The target is a bacteriophage protein from Acetobacteraceae.

Target sequence: MSTYVPRGIRNNNPGNLDYVGQAGSHLETGVPDPRFAVFPTMADGIRALRDQLLRYTAHGMDTIAAIIDVYAPPIENATNAYIAVLCSRMGVQPATVLDLNNQATMRQMIYGITLMENGPGHISLNQIDQALAGDSK

Starting nanobody, numbered sequentially along the chain: QVQLVESGGGLVQSGDSLRLSCTASGRTHLIMLIGWYRQAPGKRRELVADINSDGKINYADSVKGRFTISRDNTKDTVYLQMNSLKPEDTAVYYCNARGPRPRLDYWGKGTQVTVSS

All structures here were computed, and every statement about binding is a prediction drawn from a modeled interface rather than a measurement.

## Trial 1: N52Q

N52Q, in the nanobody's CDR2, was expected to reduce affinity sharply relative to the starting design. Asn52 had hydrogen-bonded to the backbone of target Gly21, whereas the variant could not be placed with confidence. Glutamine keeps the amide, but its extra carbon may overshoot that backbone.

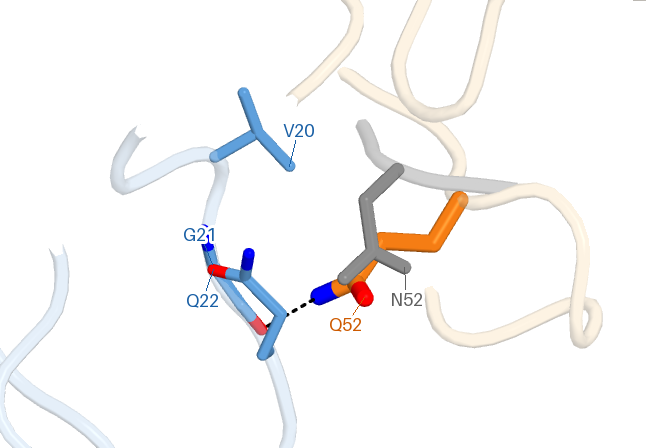
N52Q beside target Val20, Gly21 and Gln22, with the old side chain gray, the new one orange and target residues blue. Here and below, any dashes link polar atoms that lie close in one sampled model; the discussion ignores those that don't recur across predictions.

## Trial 2: P100L

In CDR3, P100L brought a large drop in expected affinity. Pro100 had nestled against target Leu17, Val20 and Gln52, with a main-chain hydrogen bond to Asp18. The leucine variant had no reliable pose, perhaps because this largely greasy spot had little spare room.

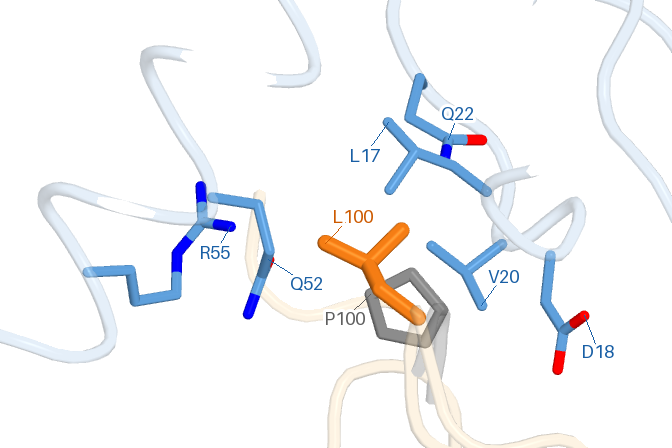
P100L with target Leu17, Asp18, Val20 and Gln52.

## Trial 3: N52L and P100Y

Together, N52L and P100Y were expected to reduce affinity greatly, and no convincing complex emerged. Leucine cannot make Asn52's side-chain hydrogen bond to target Gly21, and tyrosine is much bulkier than proline. Either substitution could have been responsible.

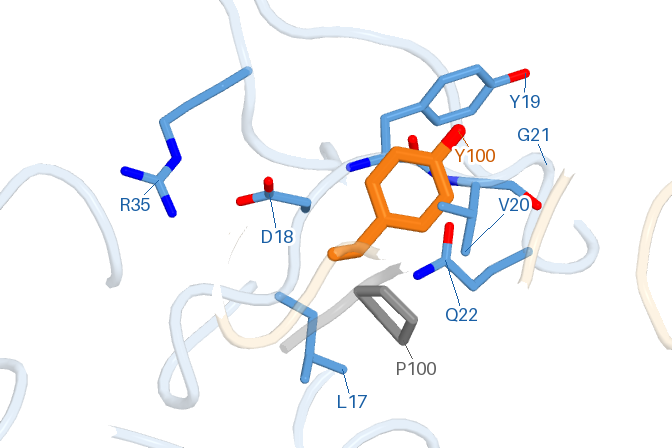
P100Y laid onto the earlier design's pose, near target Leu17, Asp18 and Val20.

## Trial 4: R101F

Expected affinity fell steeply with R101F in CDR3. Arg101 had hydrogen-bonded to the backbones of target Gly15, Asn16 and Tyr71, leaned on Leu17 and Tyr71, and formed a salt bridge with Glu117. Phenylalanine offers neither the charge nor the side-chain donors, which probably explains why its pose was uncertain.

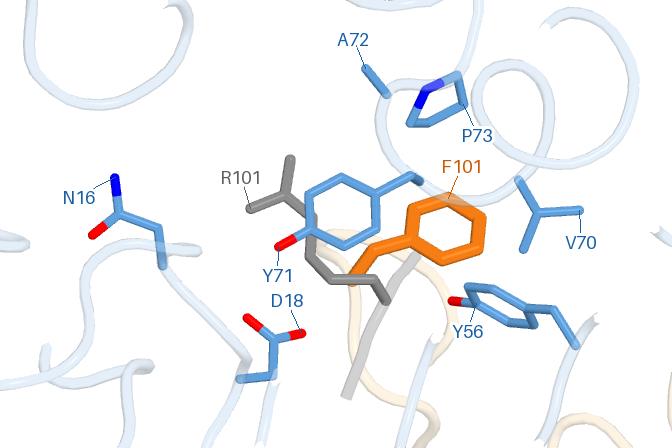
R101F with target Asn16, Tyr56 and Tyr71.

## Trial 5: H29M

The CDR1 substitution H29M was expected to enhance affinity, and the variant became the current lead. His29 had rested on target His59, and methionine reached both His59 and Met61, although a backbone hydrogen bond to Arg55 was absent from this model. A flexible, nonpolar chain may cover this patch better than a compact ring.

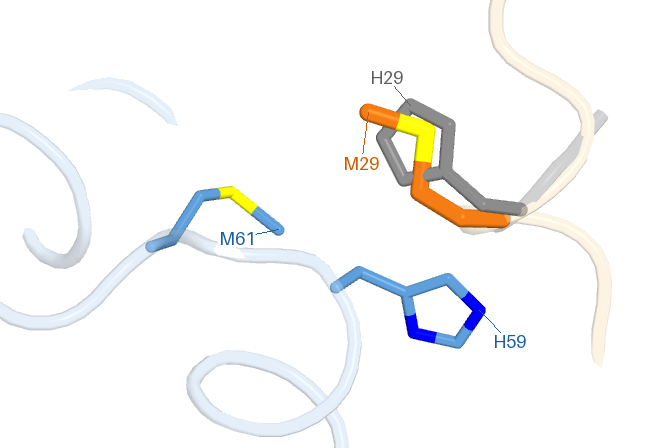
H29M beside target His59 and Met61.

## Trial 6: N52H

N52H was expected to reduce affinity relative to the current lead. Asn52's hydrogen bonds to the backbone of target Val20 and Gly21 gave way to simple packing on Gly21, and binder Arg101 lost touch with Leu17. New contacts from binder Met32 to Gln22 and Arg103 to Asp18 apparently did not compensate.

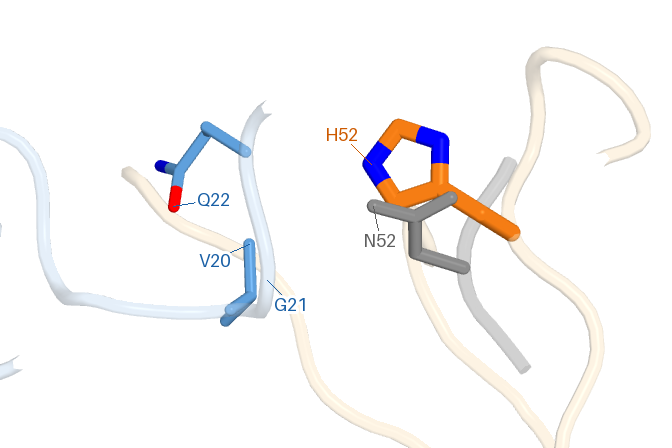
N52H beside target Val20, Gly21 and Gln22.

## Trial 7: N52D and K56Q

Pairing N52D with K56Q in CDR2 lowered expected affinity substantially. Asn52 had bonded to the target backbone and Lys56 had grazed Tyr19, Gly21 and Ser25, but neither replacement held a lasting contact. Binder Arg103 also switched salt bridges from Asp33 to Asp18. CDR2 seemed to lose its grip, though the blame could not be divided.

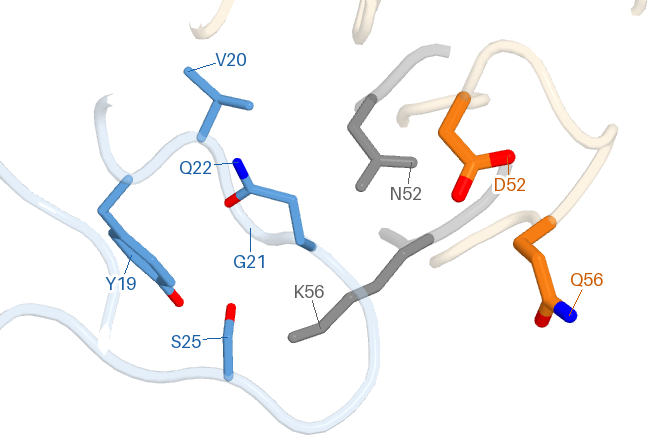
N52D and K56Q near target Tyr19, Val20, Gly21 and Ser25.

## Trial 8: P100H

With P100H, affinity was expected to fall a long way. Histidine kept proline's packing partners and added a hydrogen bond to target Gln52, but lost the main-chain bond to Asp18, and binder Arg103 stopped packing on Asp18. The larger ring may have nudged CDR3 away from that target loop.

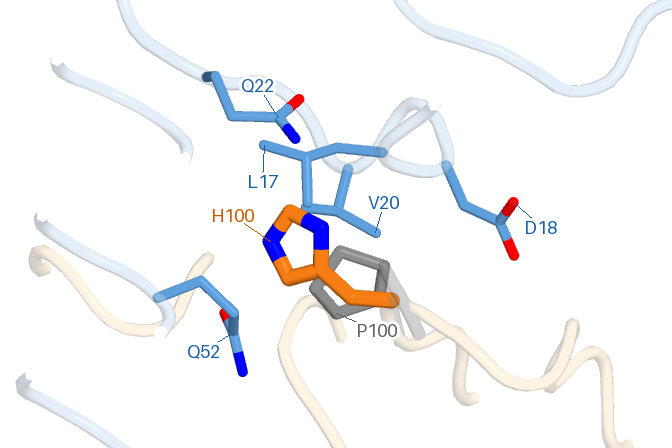
P100H among target Leu17, Asp18, Val20 and Gln52.

## Trial 9: D54H and R101G

D54H and R101G together were expected to reduce affinity severely, and the binding mode was unresolved. Asp54, in CDR2, had made no consistent contact, whereas glycine removed the whole side chain linking position 101 to the target backbone and Glu117. That loss is the likelier cause, although it was not isolated.

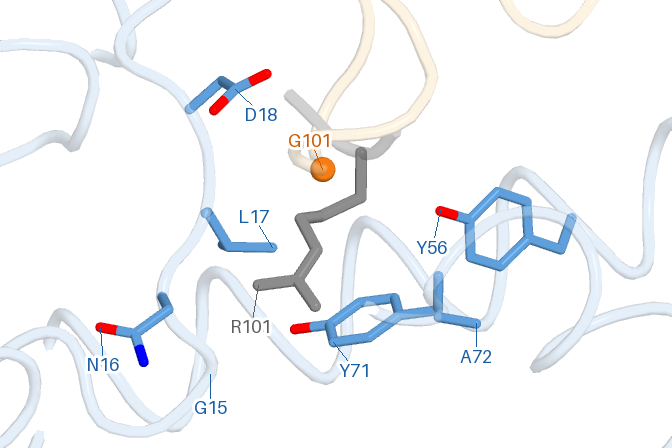
R101G with target Gly15, Asn16, Leu17 and Tyr71.

## Trial 10: L30I and P100I

A large reduction in affinity was expected for L30I with P100I. In CDR1, Ile30 packed on target Val70, which leucine had only brushed, and binder Arg27 gained a salt bridge with Asp69. Ile100 retained proline's contacts, but neighboring Arg101 lost its packing on Leu17 and backbone bond to Tyr56. Added bulk may have unsettled CDR3, though neither substitution was tested alone.

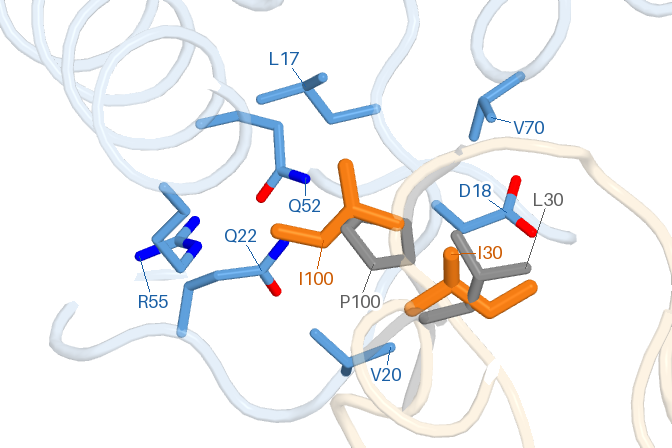
P100I and L30I with target Leu17, Asp18, Val20 and Val70.

## Trial 11: R101P

R101P was expected to reduce affinity drastically, and the variant had no dependable pose. Proline cannot reproduce arginine's reach toward target Gly15, Asn16 and Tyr71 or pair with Glu117. Like phenylalanine and glycine, it lacks the charged, hydrogen-donating tip this site seemed to need.

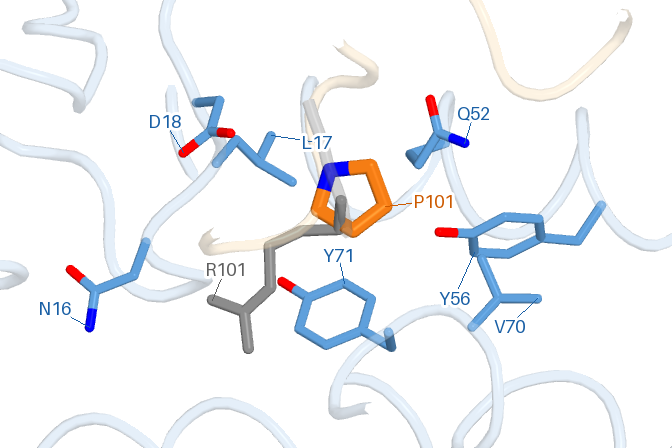
R101P with target Asn16, Leu17 and Tyr71.

## Trial 12: P100F

P100F also cut expected affinity heavily. Where proline had fitted against target Leu17, Val20 and Gln52, phenylalanine yielded no trustworthy arrangement. Being hydrophobic was not enough, and the ring was probably too large.

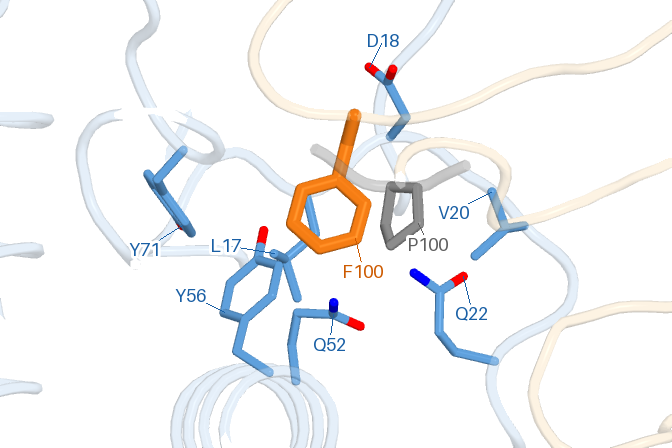
P100F among target Leu17, Val20 and Gln52.

## Trial 13: P100A

P100A was expected to enhance affinity and joined H29M in the current lead. Alanine kept the packing on target Leu17 and the main-chain bond to Asp18, while giving up Val20 and Gln52 in this model. Contacts alone do not explain the gain, but a smaller residue may have let CDR3 settle more comfortably.

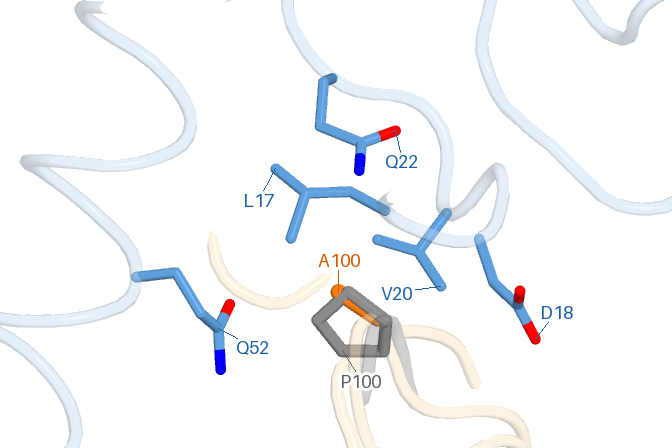
P100A among target Leu17, Asp18, Val20 and Gln52.

## Trial 14: M32Q and L104Q

Combining M32Q in CDR1 with L104Q in CDR3 was expected to enhance affinity, and both entered the current lead. Gln32 preserved methionine's packing on target Val20 and Arg55 and added a hydrogen bond to target Gln52. Position 104 stayed marginal, brushing Arg35 instead of Asp18.

Elsewhere, binder Leu30 gained packing on Val70 as Pro102 lost it, Arg103 gained Phe36 but lost Asp33, and Arg101 lost its bond to Tyr56. The new amide bond is a plausible contributor, but the credit belongs to the pair.

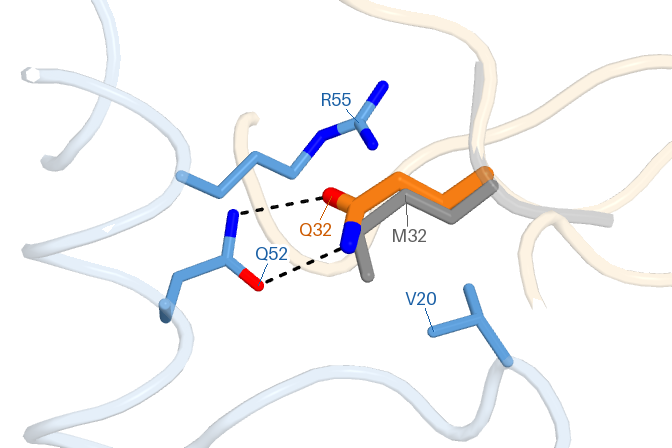
M32Q with target Val20, Gln52 and Arg55.

## Trial 15: R98I

Expected affinity dropped sharply with R98I in CDR3. Arg98 had formed a salt bridge with target Asp18 while lying near the like-charged Arg35. The isoleucine variant could not be confidently positioned, suggesting that the bridge was worth more than any repulsion cost.

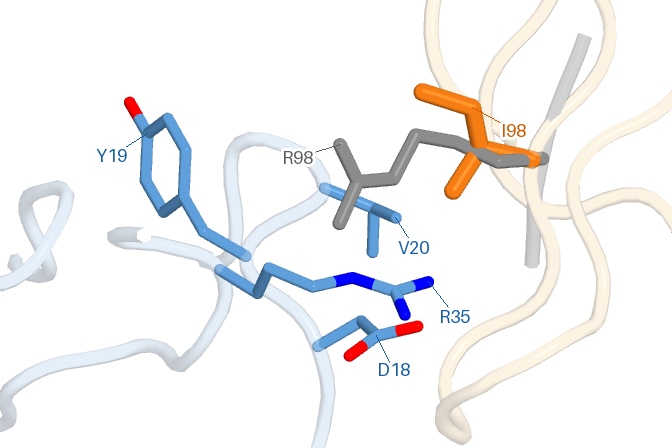
R98I near target Asp18 and Arg35.

## Trial 16: N52D

On its own, N52D was expected to reduce affinity. Aspartate only skimmed target Val20 and Gly21, where asparagine had made hydrogen bonds, and binder Met29 lost contact with Met61. Aspartate matches asparagine in size but has no side-chain donor, so this site probably needs both the right length and the amide.

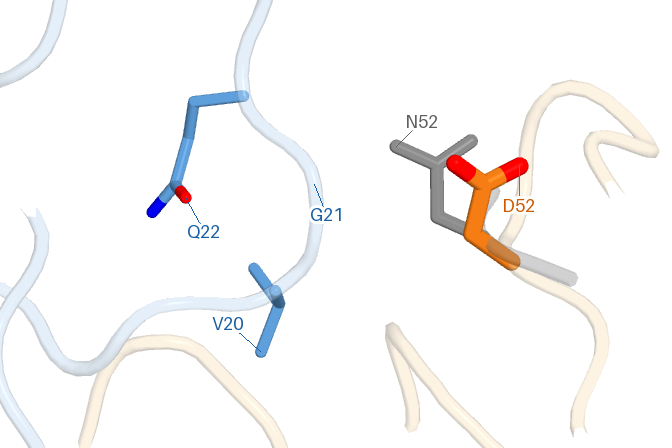
N52D beside target Val20, Gly21 and Gln22.

## Trial 17: G99R

G99R, in CDR3, was expected to reduce affinity considerably. Like glycine, arginine made only glancing contact with target Asp18 and Val20. Binder Arg103 gained packing on Asp18 but lost its salt bridge with Glu117, Ala100 left Leu17, and Lys56 lost a hydrogen bond to Tyr19. The loop may depend on glycine's small size or backbone freedom.

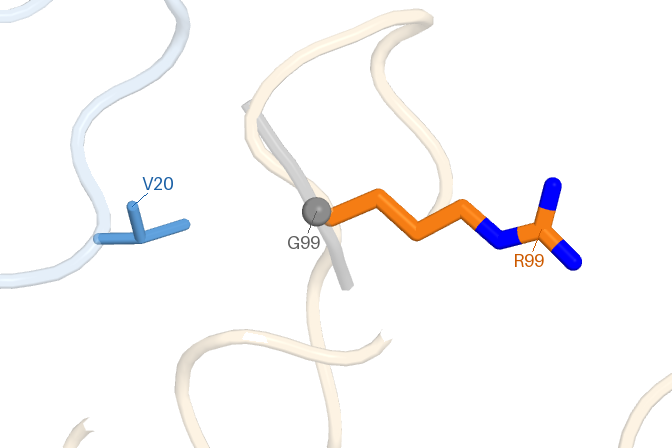
G99R beside target Val20.

## Trial 18: M29I and A100V

M29I with A100V was expected to reduce affinity. Ile29 kept the current lead's contacts with target Arg55 and His59 but no longer reached Met61. Val100 added packing on Val20, while binder Lys56 lost its bond to Tyr19. Shorter reach at 29 or extra bulk at 100 could account for the decline.

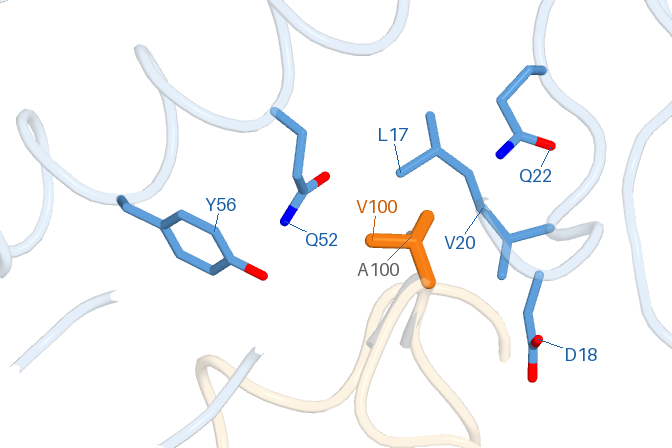
A100V among target Leu17, Asp18, Val20 and Gln52.

## What the target wants

The best design was the one from trial 14, carrying H29M, M32Q, P100A and L104Q. It had a confidently modeled interface and much higher predicted affinity than the start.

Final sequence: QVQLVESGGGLVQSGDSLRLSCTASGRTMLIQLIGWYRQAPGKRRELVADINSDGKINYADSVKGRFTISRDNTKDTVYLQMNSLKPEDTAVYYCNARGARPRQDYWGKGTQVTVSS

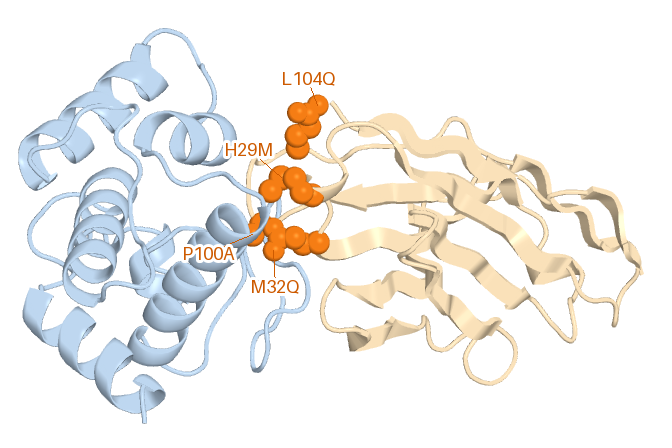
The final complex, with the target pale blue, the binder pale orange and side chains that differ from the start as orange spheres.

The predictions favored a close fit to the target loop from Gly15 to Gly21. In CDR3, that meant arginine at 101 to bond with the target backbone and Glu117, arginine at 98 to pair with Asp18, and glycine at 99. At 100, alanine was preferred, leaning on Leu17 while its main chain bonded to Asp18. In CDR2, asparagine at 52 fared better than every replacement tried.

In CDR1, the models favored a long, flexible, nonpolar side chain at 29, spanning target His59 and Met61. Glutamine at 32, bonding to target Gln52, was favored in company with glutamine at 104.

They disfavored bulk at binder positions 99 and 100, removing the charge at 98 or 101, and altering the amide side chain at 52. Added contacts did not raise predicted affinity when they came at the expense of those anchors.